# Minibinder design review: a bacterial PIN domain-containing protein

The target is a PIN domain-containing protein from bacteria.

Target sequence: MKLLLDTHALLWWLSDNPTIREEAKKAIASADNLVFVSAVSAWEISMKRAMGKLTAPENISEALVANLFQPLPISVEHGEKVGKLPSYHKDPFDRMLIAQALSENLIVVTRDSQFAPYGLDILRA

Starting minibinder: NRIERAVEALTSILEGSGDERAAELRRRAERLLEEARAAGGRREAQRAVLRELFEIALEARRIVDREAFLEFAQELPDLKEELVSQ

All structures and outcomes here are computed predictions, and none has been confirmed by experiment.

## 1. V84M

V84M, in the binder's helix 4, leaves predicted binding about the same. Valine rests against target D32 and L34, and methionine adds N33. Meanwhile, a hydrogen bond to target Q70 passes from the binder's P77 backbone to its E81. The starting design remains the baseline.

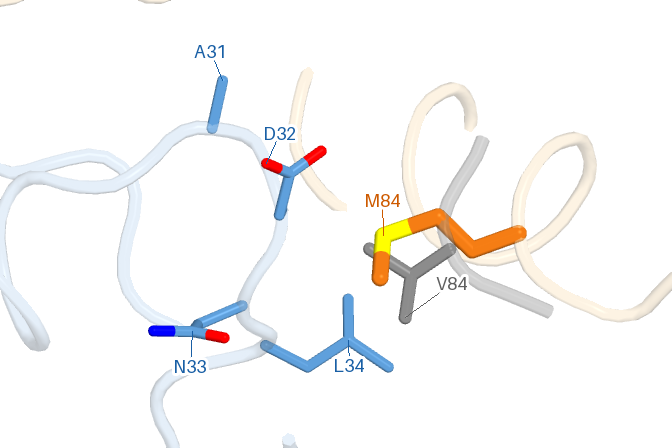
V84M, with the old side chain in gray, the new one in orange, and target A31, D32, N33 and L34 in blue. Dashes in these pictures mark polar contacts in a single prediction; a bond that most other predictions lack is treated as absent in the text.

## 2. F69Y

F69Y, in helix 4, is favored by the calculation. Both rings lie against target A66, but tyrosine also hydrogen-bonds to its backbone. That bond plausibly outweighs the contacts lost between binder L70 and target V65, and binder K80 and target L34. This design becomes the baseline.

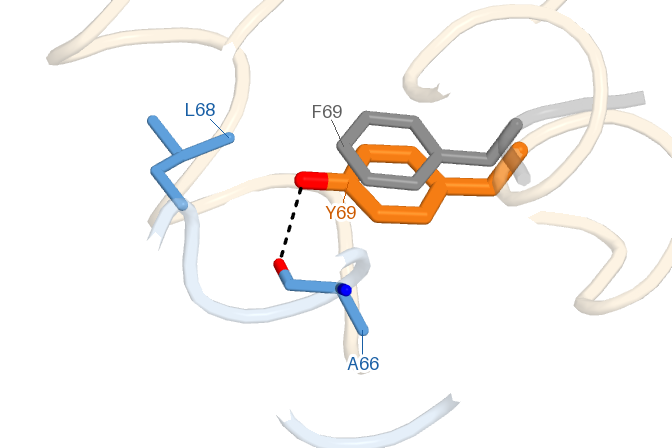
F69Y beside target A66 and L68.

## 3. Y69A

With Y69A, predicted binding is far weaker. Alanine removes both the ring that covers target A66 and the hydroxyl that bonds to its backbone, and the binder can no longer be placed reliably. The baseline keeps Y69.

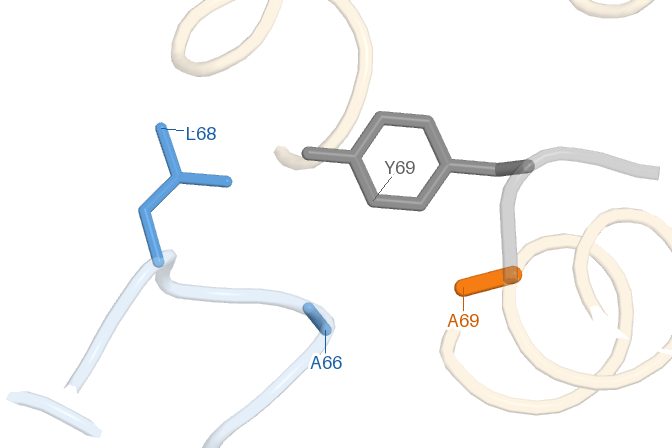
Y69A overlaid on the baseline pose, with target A66 and L68.

## 4. L58Y

L58Y, in helix 3, is predicted to diminish binding. Leucine sits against target A29 and N67. Tyrosine keeps A29 and reaches W13 but leaves N67, against which binder R61 also stops packing. The larger ring may fit this spot poorly despite added contacts along helix 4, and L58 stays.

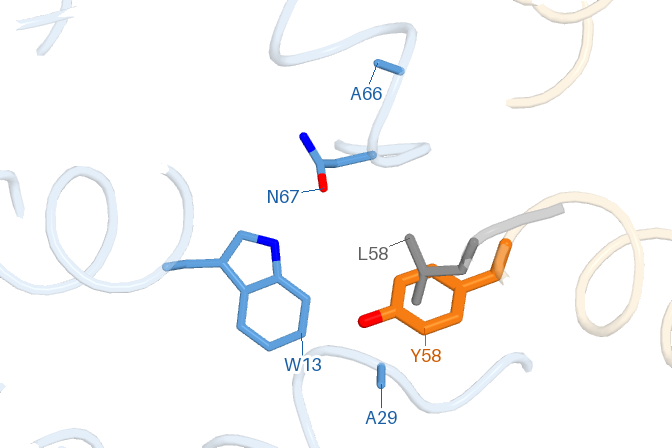
L58Y among target W13, A29, A66 and N67.

## 5. K80E

The calculation strongly disfavors K80E, in helix 4. Lysine donates hydrogen bonds to the backbone of target S30 and N33 and leans on A31. Negatively charged glutamate cannot donate those bonds, which may explain why no dependable binding arrangement emerges. The substitution is dropped.

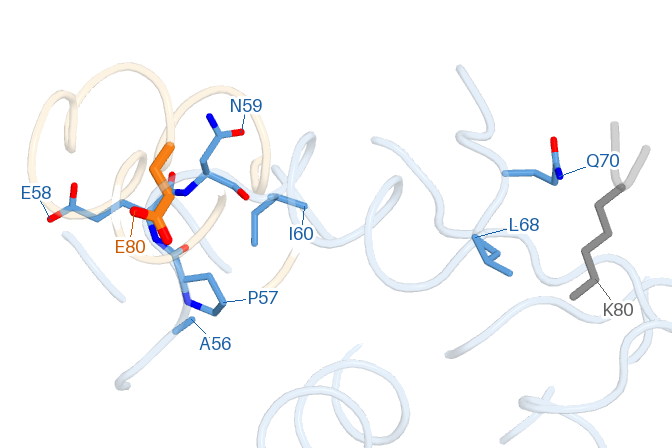
K80E overlaid on the baseline pose, with target A56 through I60, L68 and Q70.

## 6. K80W

K80W makes predicted binding far weaker. The binder's placement becomes uncertain, so its new contacts cannot be read. A bulky, rigid indole probably cannot reproduce lysine's bonds to the backbone of target S30 and N33. The baseline is unchanged.

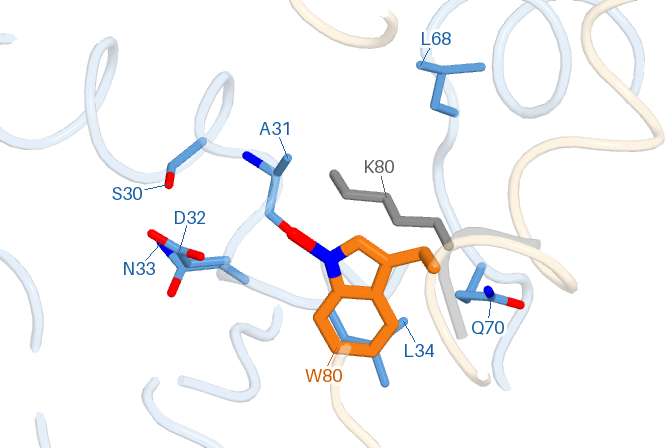
K80W with target S30 through L34, L68 and Q70.

## 7. Q74M

Q74M, in helix 4, is essentially neutral in the calculation. Glutamine and methionine each only graze target V65, so a more hydrophobic side chain seems to have little to bury here. The baseline retains Q74.

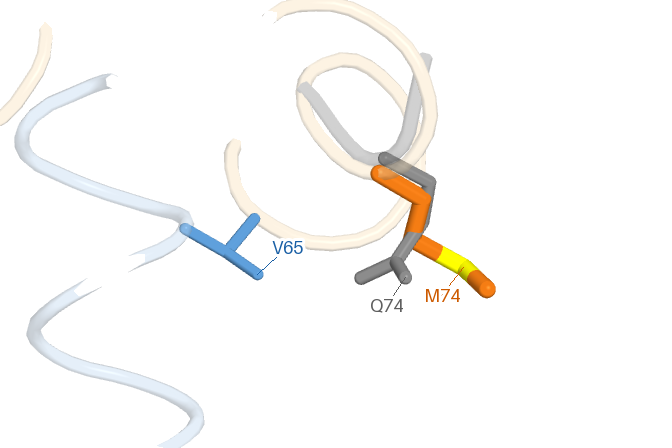
Q74M near target V65.

## 8. L58S

Predicted binding is much weaker with L58S. The small, polar serine gives up leucine's contacts with target A29 and N67 and finds no lasting partner. Nearby, binder R61 trades its hydrogen bond and packing with target N67 for contact with A66, suggesting that leucine also supports its neighbor. L58 is kept.

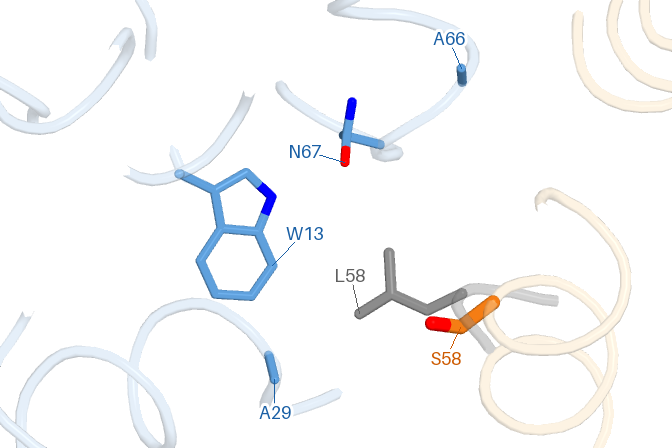
L58S with target W13, A29, A66 and N67.

## 9. L76F

L76F, in helix 4, has no clear effect on predicted binding. Either side chain meets target L68. Binder F54 gains contacts with target A29 and S30, and binder L70 with target V65, while binder P77 loses target L68. The packing appears merely redistributed, and the substitution is not adopted.

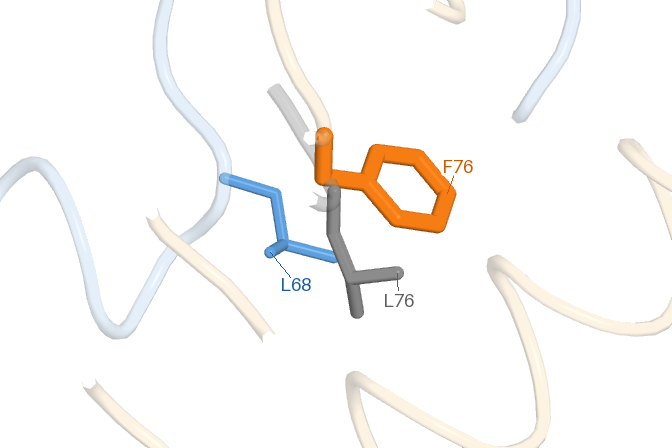
L76F beside target L68.

## 10. R61N

R61N, in helix 3, is predicted to boost binding. Arginine touches and hydrogen-bonds to target N67, whereas the shorter asparagine contacts A66 and bonds to its backbone. A compact side chain may sit more easily here, though the contacts alone do not establish the cause. N61 joins Y69 in the baseline.

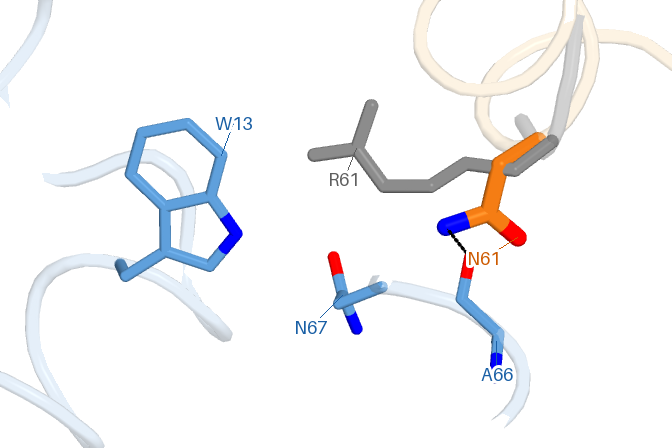
R61N with target W13, A66 and N67.

## 11. L58H

L58H is heavily disfavored by the calculation. In this baseline, leucine nestles among target A29, N67 and L68, while histidine only brushes W13. The flat, more polar ring seems a poor replacement for a branched hydrocarbon, and the baseline stands.

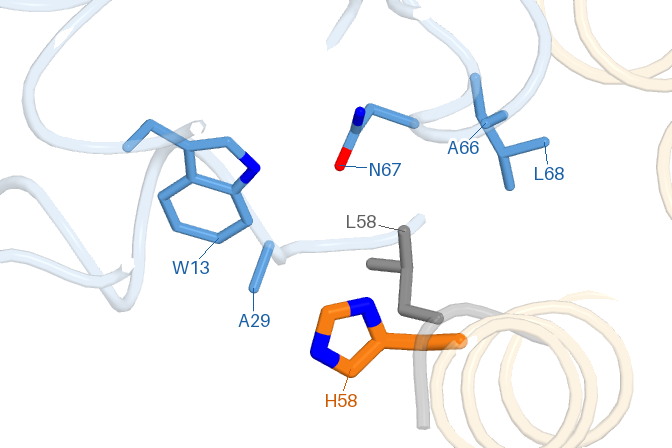
L58H among target W13, A29, A66, N67 and L68.

## 12. K80Q

With K80Q, predicted binding is stronger. Glutamine keeps lysine's bond to the target N33 backbone, exchanges the S30 backbone bond for one to A31, bonds to Q70 and rests on L34 instead of A31. Its amide can both donate and accept hydrogen bonds, which likely suits this mix of partners.

In helix 3, binder R47 gains a salt bridge to target D32, L50 meets target A31, and R51 shifts its packing from target A31 to D32. Binder P77 and V84 lose touch with target L68 and L34, respectively. Q80 is carried into the baseline.

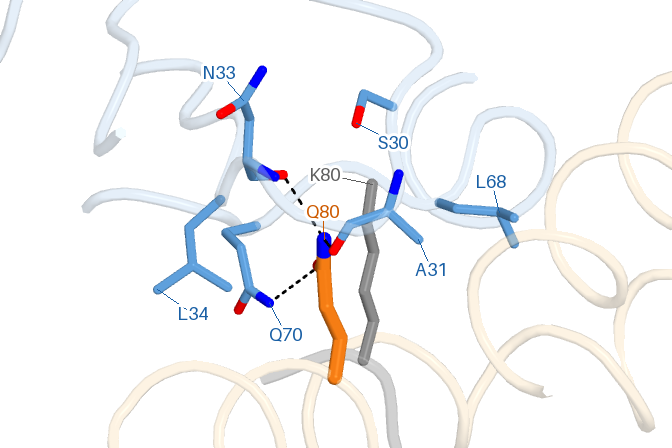
K80Q with target S30, A31, N33, L34, L68 and Q70.

## 13. L58Y

On the baseline carrying N61 and Q80, L58Y is predicted to diminish binding sharply. Tyrosine again contacts target W13 and A29, giving up N67 and L68. Despite some gains elsewhere, binder Y69 loses its bond to target A66, R47 its salt bridge to target D32, and L50 its contact with target A31. The ring may be shifting the whole binder, and L58 remains.

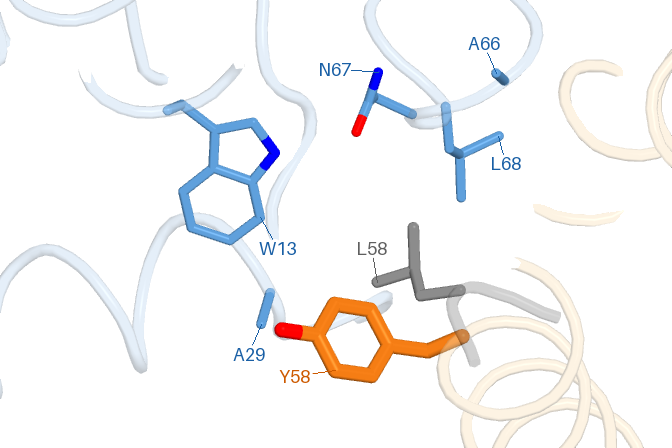
L58Y with target W13, A29, A66, N67 and L68.

## 14. N61M

Predicted binding holds about level with N61M. In the current baseline, asparagine only skims target A66, while methionine lies against A66 and N67. This tolerance suggests that a hydrogen bond from position 61 is dispensable. The baseline keeps N61.

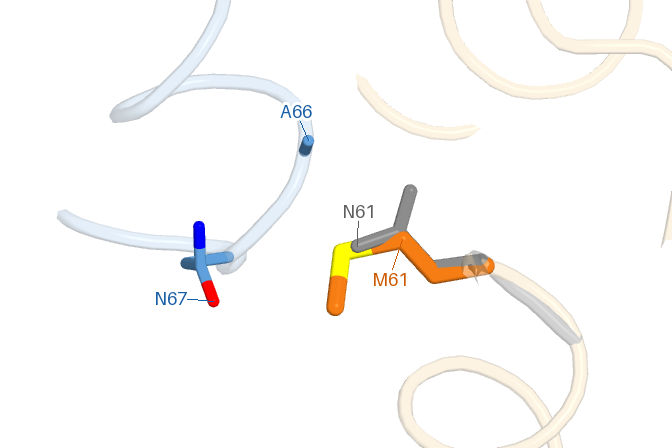
N61M beside target A66 and N67.

## 15. E81R

The calculation neither favors nor disfavors E81R, in helix 4. Arginine preserves glutamate's contact with target L34 and adds packing and a hydrogen bond with Q70. The contacts do not explain why these additions bring no benefit. E81 is retained.

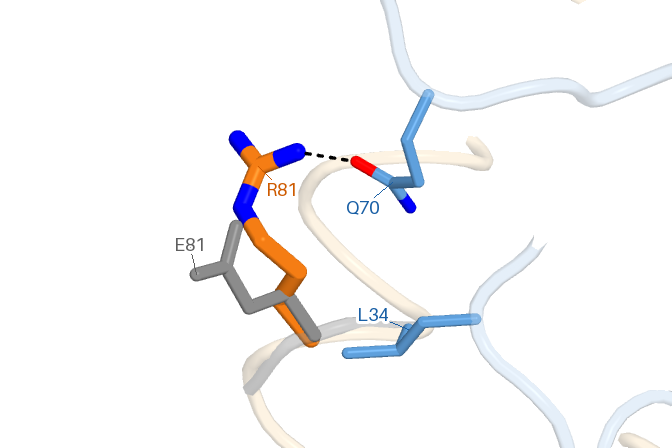
E81R with target L34 and Q70.

## 16. Q80I

Q80I leaves predicted binding far weaker. Isoleucine still touches target L34, but its hydrocarbon side chain cannot bond to Q70 or the backbone of A31 and N33. New contacts from binder F54 and R62 apparently fail to make up for those bonds. Q80 stays.

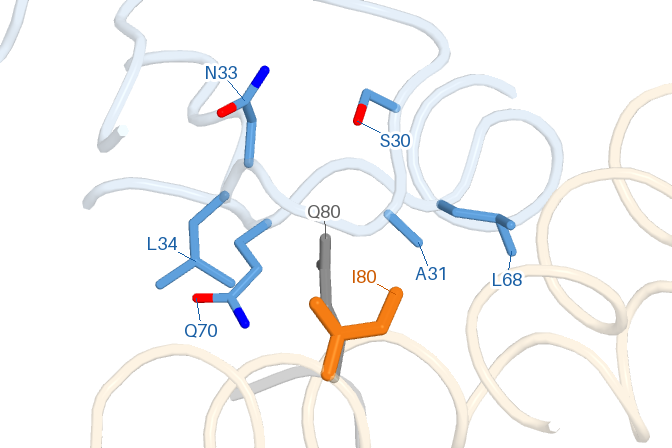
Q80I with target S30, A31, N33, L34, L68 and Q70.

## 17. L76F

On the baseline carrying N61 and Q80, L76F is strongly disfavored by the calculation. Leucine rests on target L68, but the phenylalanine design has no trustworthy placement. The same substitution is neutral in design 9, so R61N, K80Q or both may leave less room for the ring. The baseline keeps L76.

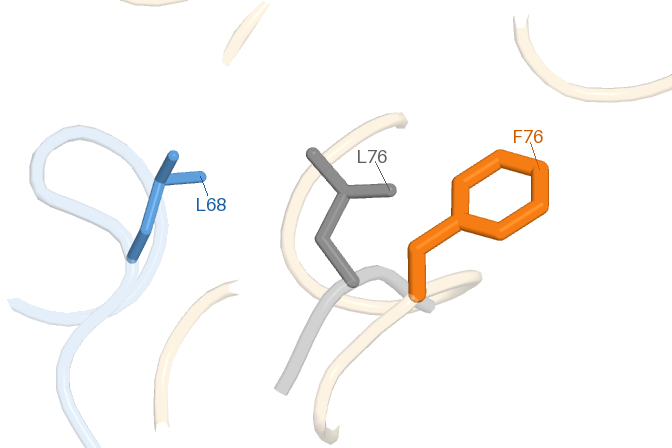
L76F overlaid on the baseline pose, with target L68.

## What the target wants from a binder

Design 12, combining R61N, F69Y and K80Q, is the best overall, with far stronger predicted binding than the start and a confidently modelled interface.

Final sequence: NRIERAVEALTSILEGSGDERAAELRRRAERLLEEARAAGGRREAQRAVLRELFEIALEANRIVDREAYLEFAQELPDLQEELVSQ

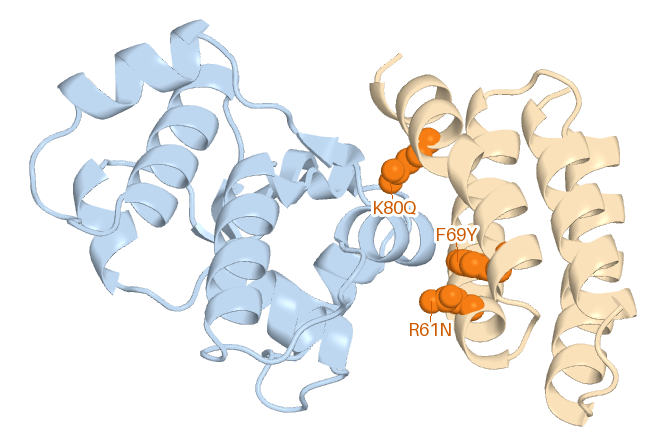
The final complex, with the target in pale blue, the binder in pale orange and the substituted side chains as orange spheres.

The predictions favor an interface built around binder positions 58, 69 and 80. Position 58 does best with leucine, a medium-sized hydrophobic side chain against target A29, N67 and L68. Position 69 prefers tyrosine, which both covers target A66 and bonds to its backbone. Position 80 calls for a flexible hydrogen-bond donor facing the target backbone around A31 and N33, with glutamine ahead of lysine.

Around these, binder F54, L70 and L76 cover target A31, V65, A66 and L68. Binder R47 and R51 pair with target D32, R62 with target D16, and R66 with target E62, though no substitution tests these salt bridges directly. Position 61 favors asparagine over arginine and also accepts methionine, while the substitutions tried at 74, 81 and 84 make little difference.

The predictions argue against serine, histidine or tyrosine at 58, alanine at 69, and glutamate, tryptophan or isoleucine at 80. They also favor keeping leucine at 76, where phenylalanine is harmless on one baseline and very costly on another.